# Mutating an antibody Fv against a VOC family protein

The target is a VOC family protein from Actinomycetota, possibly a single domain of it.

Target sequence: MGVQIANITFDCDDVLKVASFWSLVLGRSIDKGATDIFATIGVGDAARAEPAWFFNKVPEPKQAKNRVHLDLTGADSSTVERLVDLGAVVVGEHSVDSHRWLVMRDPEGNEFCLAGKAWTGSA

Starting Fv, numbered sequentially along each chain: VH: QVQLVESGGGLVQPGGSLRLSCAASGFTISNAVLSWVRQAPGKGLEWVSAIWVGQGNTYYADSVKGRFTISRDNSKNTLYLQMNSLRAEDTAVYYCARLALGKDLSVWIDVWGQGTLVTVSS VL: QSALTQPASVSGSPGQSITISCTGTSSDIEYMLGVSWYQQHPGKAPKLMIYGDSKRASGVSNRFSGSKSGNTASLTISGLQAGDEADYYCSSFDVVEHKTVFGTGTKVEIK

All structures and effects on binding here are computational predictions, not measurements.

## Variant 1

Following heavy-chain Y59G + G102I, the complex is predicted to show greatly impaired binding. Heavy-chain Tyr59 hydrogen-bonds to the backbone of target Gly27 and Ser29, while heavy-chain Gly102 grazes target Asp85 and Leu86. The variant cannot be placed reliably, perhaps because glycine gives up those bonds or isoleucine crowds its loop. The starting design remains the incumbent, the best so far, on which the next variant is built.

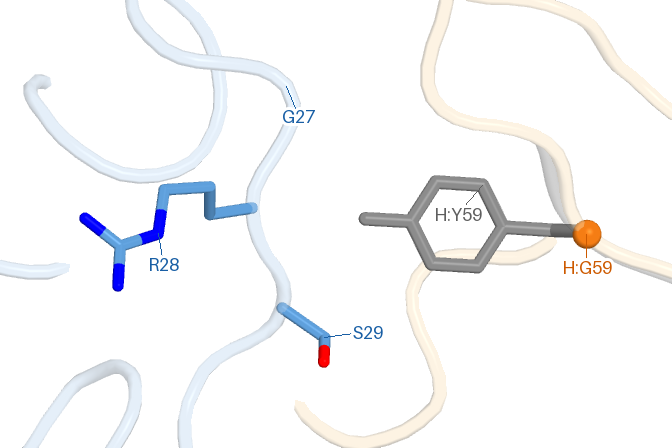
Heavy-chain Y59G is laid onto the incumbent's pose, with the old residue gray, the new one orange, and target Gly27, Arg28 and Ser29 blue. Only one of the repeated predictions is pictured each time, with dashes for its possible hydrogen bonds; the text follows the consensus of the predictions, so the two can differ.

## Variant 2

The heavy-chain A32L + light-chain V96I variant is predicted to bind worse and is discarded. Leucine packs against target Arg82, which alanine hardly reaches, and isoleucine keeps valine's contacts with target Ile30 and Lys32. Elsewhere, heavy-chain Lys103 loses its packing against target Asp85. These mixed changes do not clearly explain the decline.

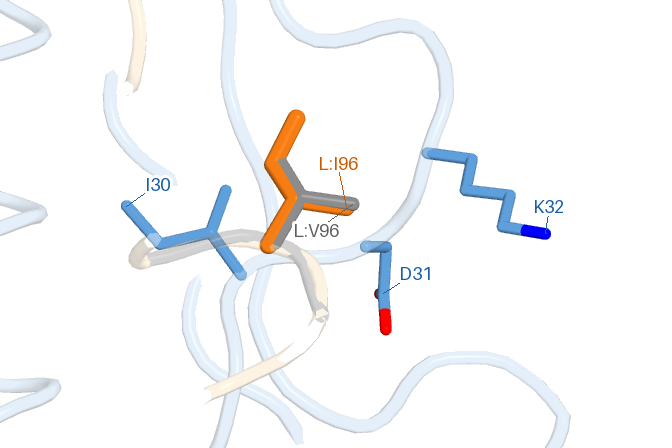
Light-chain V96I is shown with target Ile30, Asp31 and Lys32.

## Variant 3

Carrying heavy-chain N57G + light-chain V95T, the binder forms a far weaker predicted interaction than the incumbent. Heavy-chain Asn57 hydrogen-bonds to target Arg48 and the backbone of target Leu26 and Gly27. Light-chain Val95 rests against target Ile30, and their backbones share a hydrogen bond. Removing the amide or making the valine site polar could explain why no dependable binding mode emerges. Neither mutation is kept.

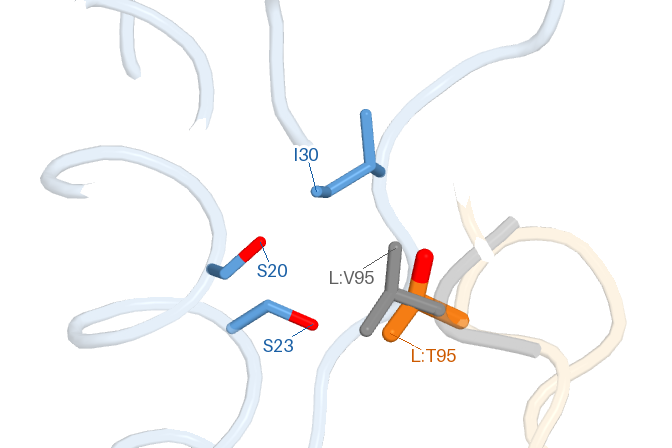
Light-chain V95T is shown with target Ser20, Ser23 and Ile30.

## Variant 4

Following heavy-chain G102A + light-chain L33R, computed binding is severely impaired, and the incumbent stands. Alanine adds a methyl where glycine skirts target Asp85 and Leu86, and arginine replaces a leucine lying against target Leu24. The new contacts are uncertain, but a charge would plausibly be costly on this hydrophobic patch.

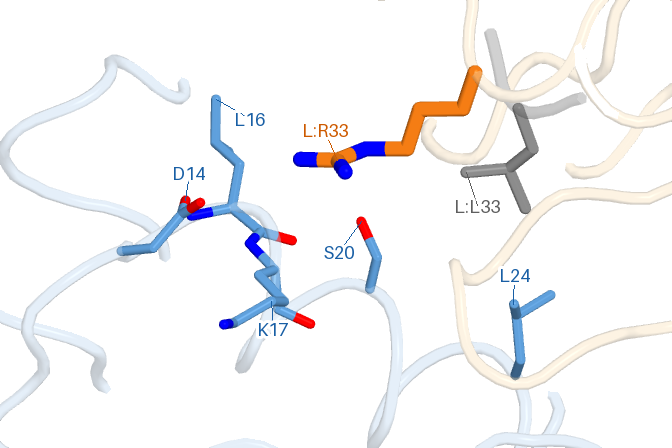
Light-chain L33R is shown with target Leu16, Lys17, Ser20 and Leu24.

## Variant 5

The heavy-chain W52F + light-chain Y31F variant is expected to bind far worse and is dropped. Heavy-chain Trp52 covers target Gly27 and hydrogen-bonds to the backbone of target Leu24. Light-chain Tyr31 touches target Ala34 and bonds to its backbone. Phenylalanine's side chain can make neither bond, but with no trustworthy model of the complex, the two losses cannot be weighed separately.

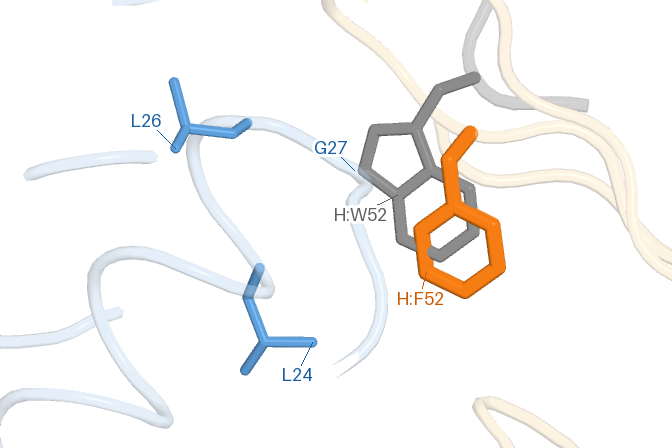
Heavy-chain W52F is shown with target Leu24, Leu26 and Gly27.

## Variant 6

Carrying heavy-chain L105A + V107I, the binder has a much weaker modelled interaction than the incumbent, which is retained. Heavy-chain Leu105 nestles among target Lys17, Ser20, Phe21 and Leu86, and heavy-chain Val107 meets target Leu24. The variant's placement is unresolved. Alanine probably underfills the leucine's site, although the larger isoleucine may also interfere.

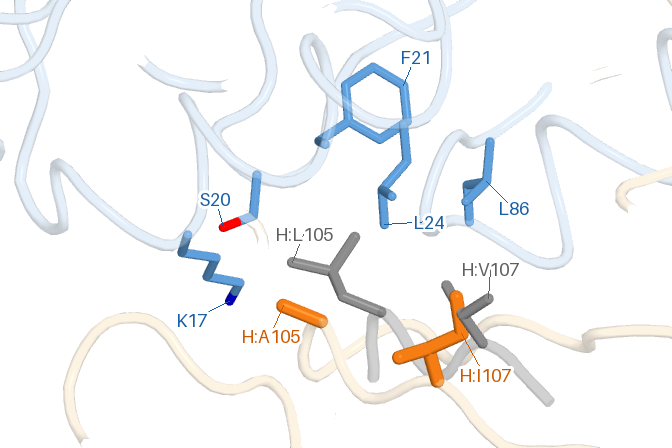
Heavy-chain L105A + V107I is shown with target Lys17, Ser20, Phe21, Leu24 and Leu86.

## Variant 7

Following heavy-chain L105M + light-chain V96L, predicted binding falls sharply, and the pair is set aside. Methionine replaces the branched leucine beside target Phe21 and Leu86, while leucine replaces the valine against target Ile30 and Lys32. Both sites stay hydrophobic, yet no convincing complex results, suggesting that shape matters at one or both.

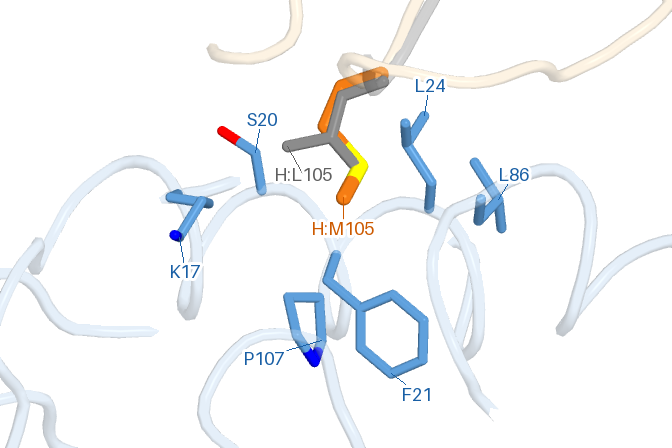
Heavy-chain L105M is shown with target Lys17, Ser20, Phe21 and Leu86.

## Variant 8

The heavy-chain N57Q + light-chain E97Y variant is computed to bind worse and is not kept. Glutamine, one methylene longer than asparagine, loses the hydrogen bonds to target Leu26, Gly27 and Arg48 and only brushes Gly27. Tyrosine exchanges glutamate's salt bridge with target Lys32 for a hydrogen bond. Nearby, light-chain Val96 gains a backbone hydrogen bond to target Ser29 but stops packing against target Ile30. The polar losses probably outweigh the gains.

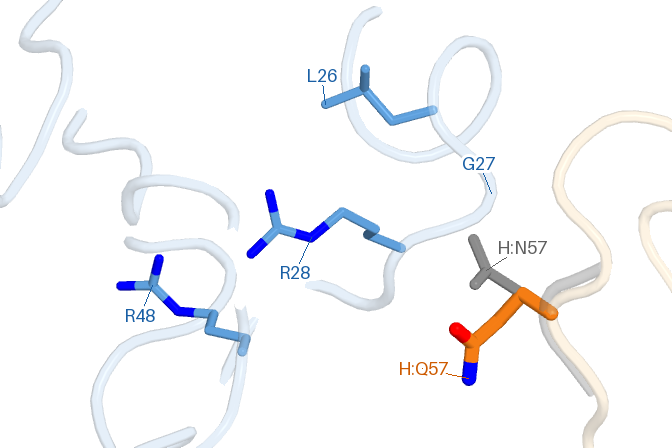
Heavy-chain N57Q is shown with target Leu26, Gly27, Arg28 and Arg48.

## Variant 9

Carrying heavy-chain N31D + L105Q, the binder is predicted to interact far more weakly than the incumbent, which stays. Heavy-chain Asn31 hydrogen-bonds to target Gly74, Asp76 and Arg82. The variant has no reliable bound arrangement. Aspartate may repel target Asp76, and glutamine may bury a polar amide where leucine meets target Phe21 and Leu86.

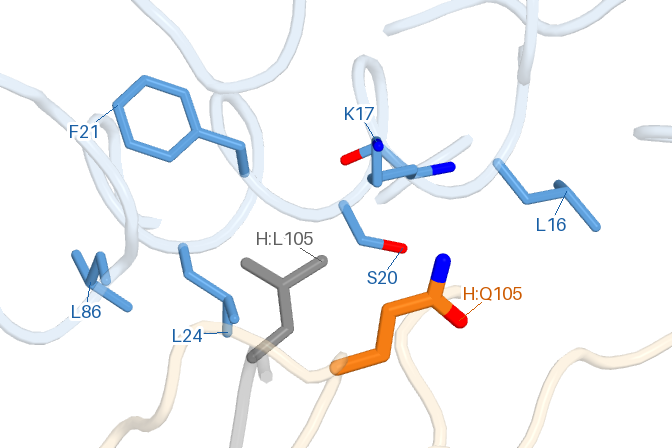
Heavy-chain L105Q is shown with target Lys17, Ser20, Phe21 and Leu86.

## Variant 10

Following heavy-chain N31Y + Y59E, the complex shows greatly impaired computed binding, so neither mutation advances. A bulky ring replaces the compact amide at target Asp76, and glutamate replaces the tyrosine bonded to the backbone of target Gly27 and Ser29. The new geometry is uncertain, but the ring may not fit, and a carboxylate cannot donate a hydrogen bond.

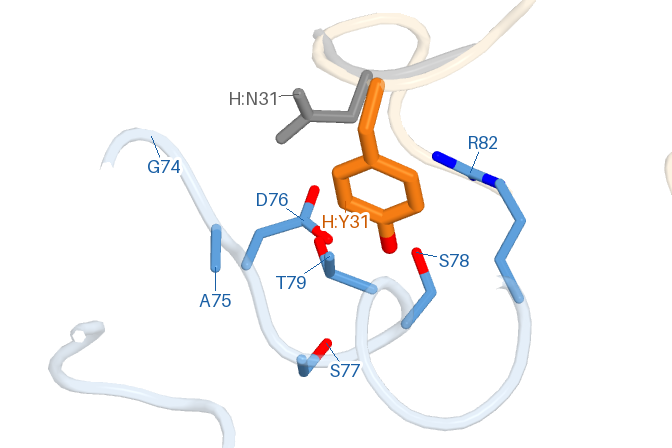
Heavy-chain N31Y is laid onto the incumbent's pose beside target Gly74, Asp76, Thr79 and Arg82.

## Variant 11

The light-chain E30R + Y31F variant is predicted to bind better and becomes the incumbent. Arginine packs against target Leu16, which glutamate only skims. Phenylalanine forfeits tyrosine's hydrogen bond to target Ala34 but keeps that packing and adds target Leu16 and Ile30. Meanwhile, heavy-chain Tyr59 loses its bond to target Ser29, and light-chain Phe93 its contact with target Leu24.

Broader nonpolar contact around target Leu16 plausibly supplies the gain, though neither mutation can be credited alone. Since Y31F is tolerated here, W52F becomes the likelier cause of the decline in variant 5.

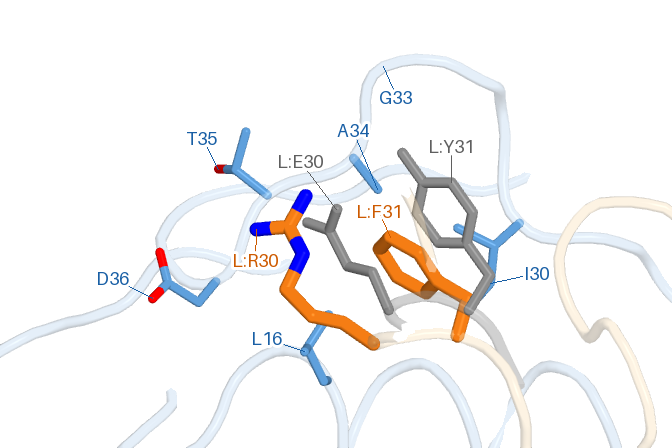
Light-chain E30R + Y31F is shown with target Leu16, Ile30 and Ala34.

## Variant 12

Carrying heavy-chain W52F + light-chain F31H, the binder forms a far weaker computed interaction than the new incumbent and is rejected. Phenylalanine lacks the indole NH that bonds to the backbone of target Leu24, and histidine brings polarity to the ring facing target Leu16, Ile30 and Ala34. Either change could account for the lack of a well-defined complex.

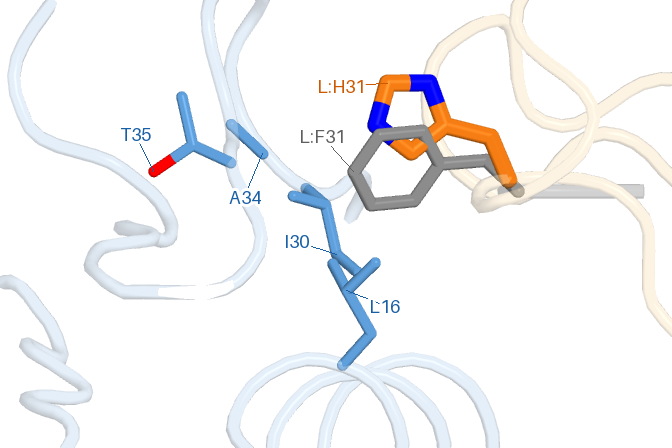
Light-chain F31H is shown with target Leu16, Ile30, Ala34 and Thr35.

## Variant 13

Following light-chain R30M + H98F, the complex shows improved predicted binding, and both mutations join light-chain Phe31 in the incumbent. Methionine preserves arginine's contact with target Leu16 without the charge. Phenylalanine lies along target Gly27, Arg28 and Ser29 as histidine does, but gives up a hydrogen bond to target Ser23. Light-chain Phe93 regains target Leu24, while light-chain Phe31 loses target Ile30. The mutated sites cover much the same surface as before, so the benefit may be that nonpolar side chains shed water more cheaply.

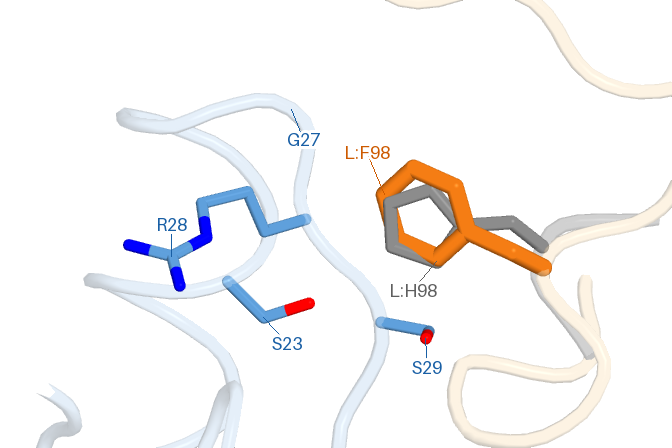
Light-chain H98F is shown with target Ser23, Gly27, Arg28 and Ser29.

## Variant 14

The heavy-chain W52S + G102Y variant is expected to bind far worse and is discarded. Serine still touches target Gly27 but loses tryptophan's bond to target Leu24. Tyrosine, despite its bulk, only grazes target Asp85, much as glycine does. The binder shifts, and hydrogen bonds disappear from heavy-chain Asn31 to target Asp76 and Arg82, and from heavy-chain Gln55 to target Val25. The damage thus appears to spread beyond the mutated sites.

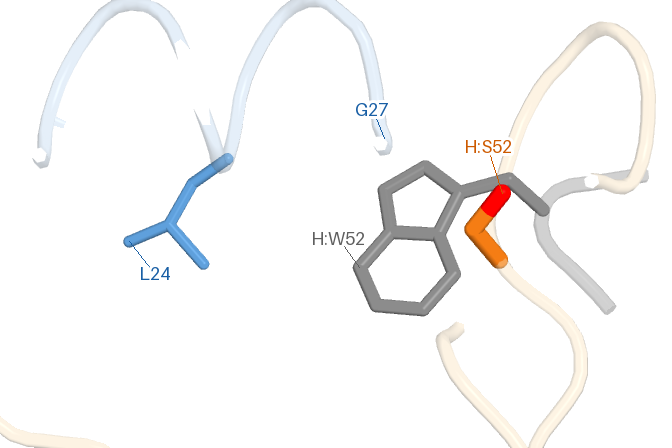
Heavy-chain W52S is shown with target Leu24 and Gly27.

## Variant 15

Carrying heavy-chain V107G + light-chain V95K, the binder has a much weaker predicted interaction than the incumbent, which remains. The two valines contact target Leu24 and Ile30, respectively. The variant's contacts cannot be assigned, but glycine presumably leaves a gap, and lysine puts a long, charged chain in a compact nonpolar site.

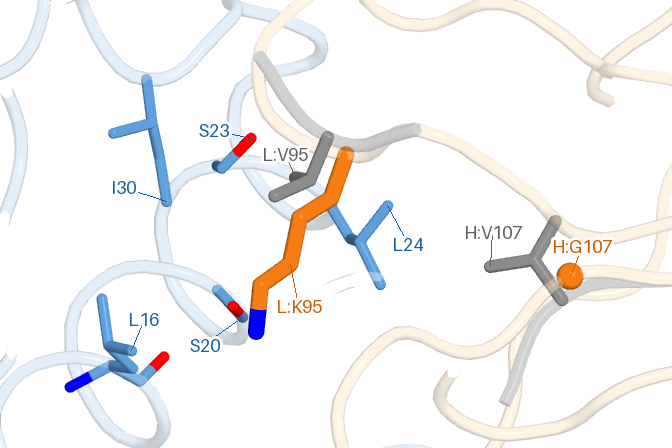
Heavy-chain V107G + light-chain V95K is laid onto the incumbent's pose near target Ser20, Ser23, Leu24 and Ile30.

## Variant 16

Following heavy-chain Q55I + K103S, modelled binding is greatly impaired, and the pair is dropped. Isoleucine keeps glutamine's contact with target Leu26 and adds target Gly27, but loses the hydrogen bond to the backbone of target Val25. Serine preserves lysine's backbone bond with target Asp85. Light-chain Phe93 also loses its packing against target Leu24. These changes may contribute, but they seem modest for so large a decline.

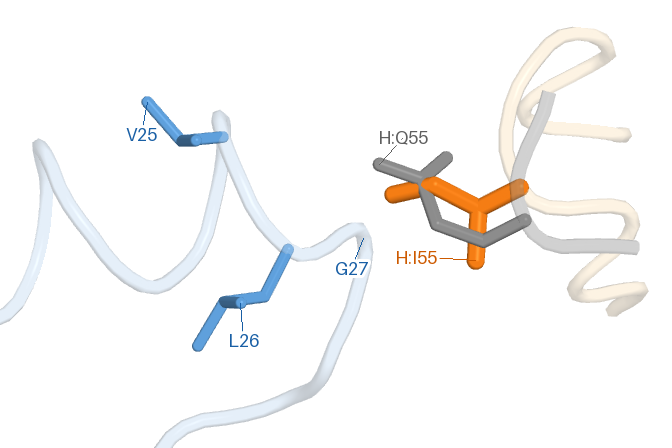
Heavy-chain Q55I is shown with target Val25, Leu26 and Gly27.

## Variant 17

The heavy-chain W52F + light-chain F98H variant is predicted to bind far worse, with no credible placement, and is not kept. Histidine returns to the site along target Gly27, Arg28 and Ser29, where earlier incumbents accommodate it. Suspicion therefore falls mainly on losing tryptophan and its bond to target Leu24, although W52F is never tested alone.

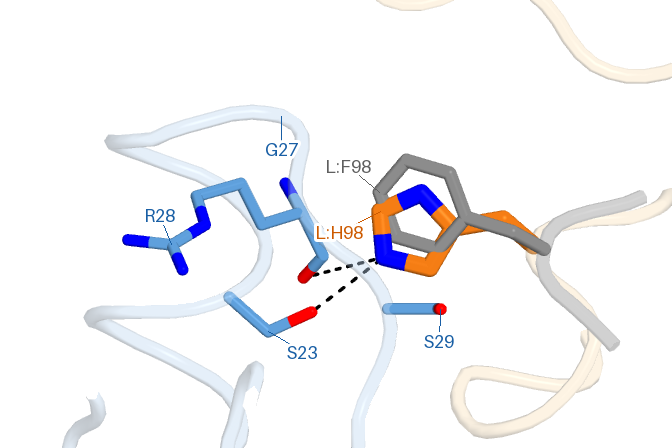
Light-chain F98H is shown with target Ser23, Gly27, Arg28 and Ser29.

## The resulting design

Variant 13 is the best overall. It differs from the start by light-chain E30M + Y31F + H98F and is predicted to bind far better, with a confidently modelled interface.

Final sequence: VH: QVQLVESGGGLVQPGGSLRLSCAASGFTISNAVLSWVRQAPGKGLEWVSAIWVGQGNTYYADSVKGRFTISRDNSKNTLYLQMNSLRAEDTAVYYCARLALGKDLSVWIDVWGQGTLVTVSS VL: QSALTQPASVSGSPGQSITISCTGTSSDIMFMLGVSWYQQHPGKAPKLMIYGDSKRASGVSNRFSGSKSGNTASLTISGLQAGDEADYYCSSFDVVEFKTVFGTGTKVEIK

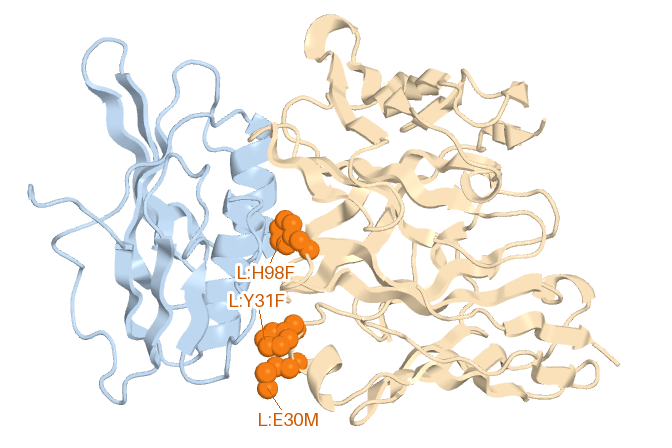
The whole final complex shows the target in pale blue, the binder in pale orange and the side chains that differ from the start as orange spheres.

## What this target wants from a binder

The predictions favor closely fitted hydrophobic side chains against the target's helices. Heavy-chain Leu105 sits by target Phe21 and Leu86, while heavy-chain Leu101 and Val107 and light-chain Leu33 and Phe93 surround target Leu24.

They also favor side chains that hydrogen-bond to the target backbone from Leu24 to Gly27, namely heavy-chain Trp52, Gln55, Asn57 and Tyr59. A small neutral amide, heavy-chain Asn31, suits target Asp76. Compact light-chain Val95 and Val96 suit target Ile30, and acidic light-chain Glu97 pairs with target Lys32.

The predicted gains accompany nonpolar packing by the light chain: Met30 on target Leu16, Phe31 on target Ala34, and Phe98 along target Gly27 to Ser29.

Because every variant pairs two mutations, single-position preferences remain inferences. With that caution, the predictions argue against removing the heavy chain's hydrogen-bond donors, enlarging heavy-chain Gly102, or making the central leucines and valines smaller, polar or differently shaped.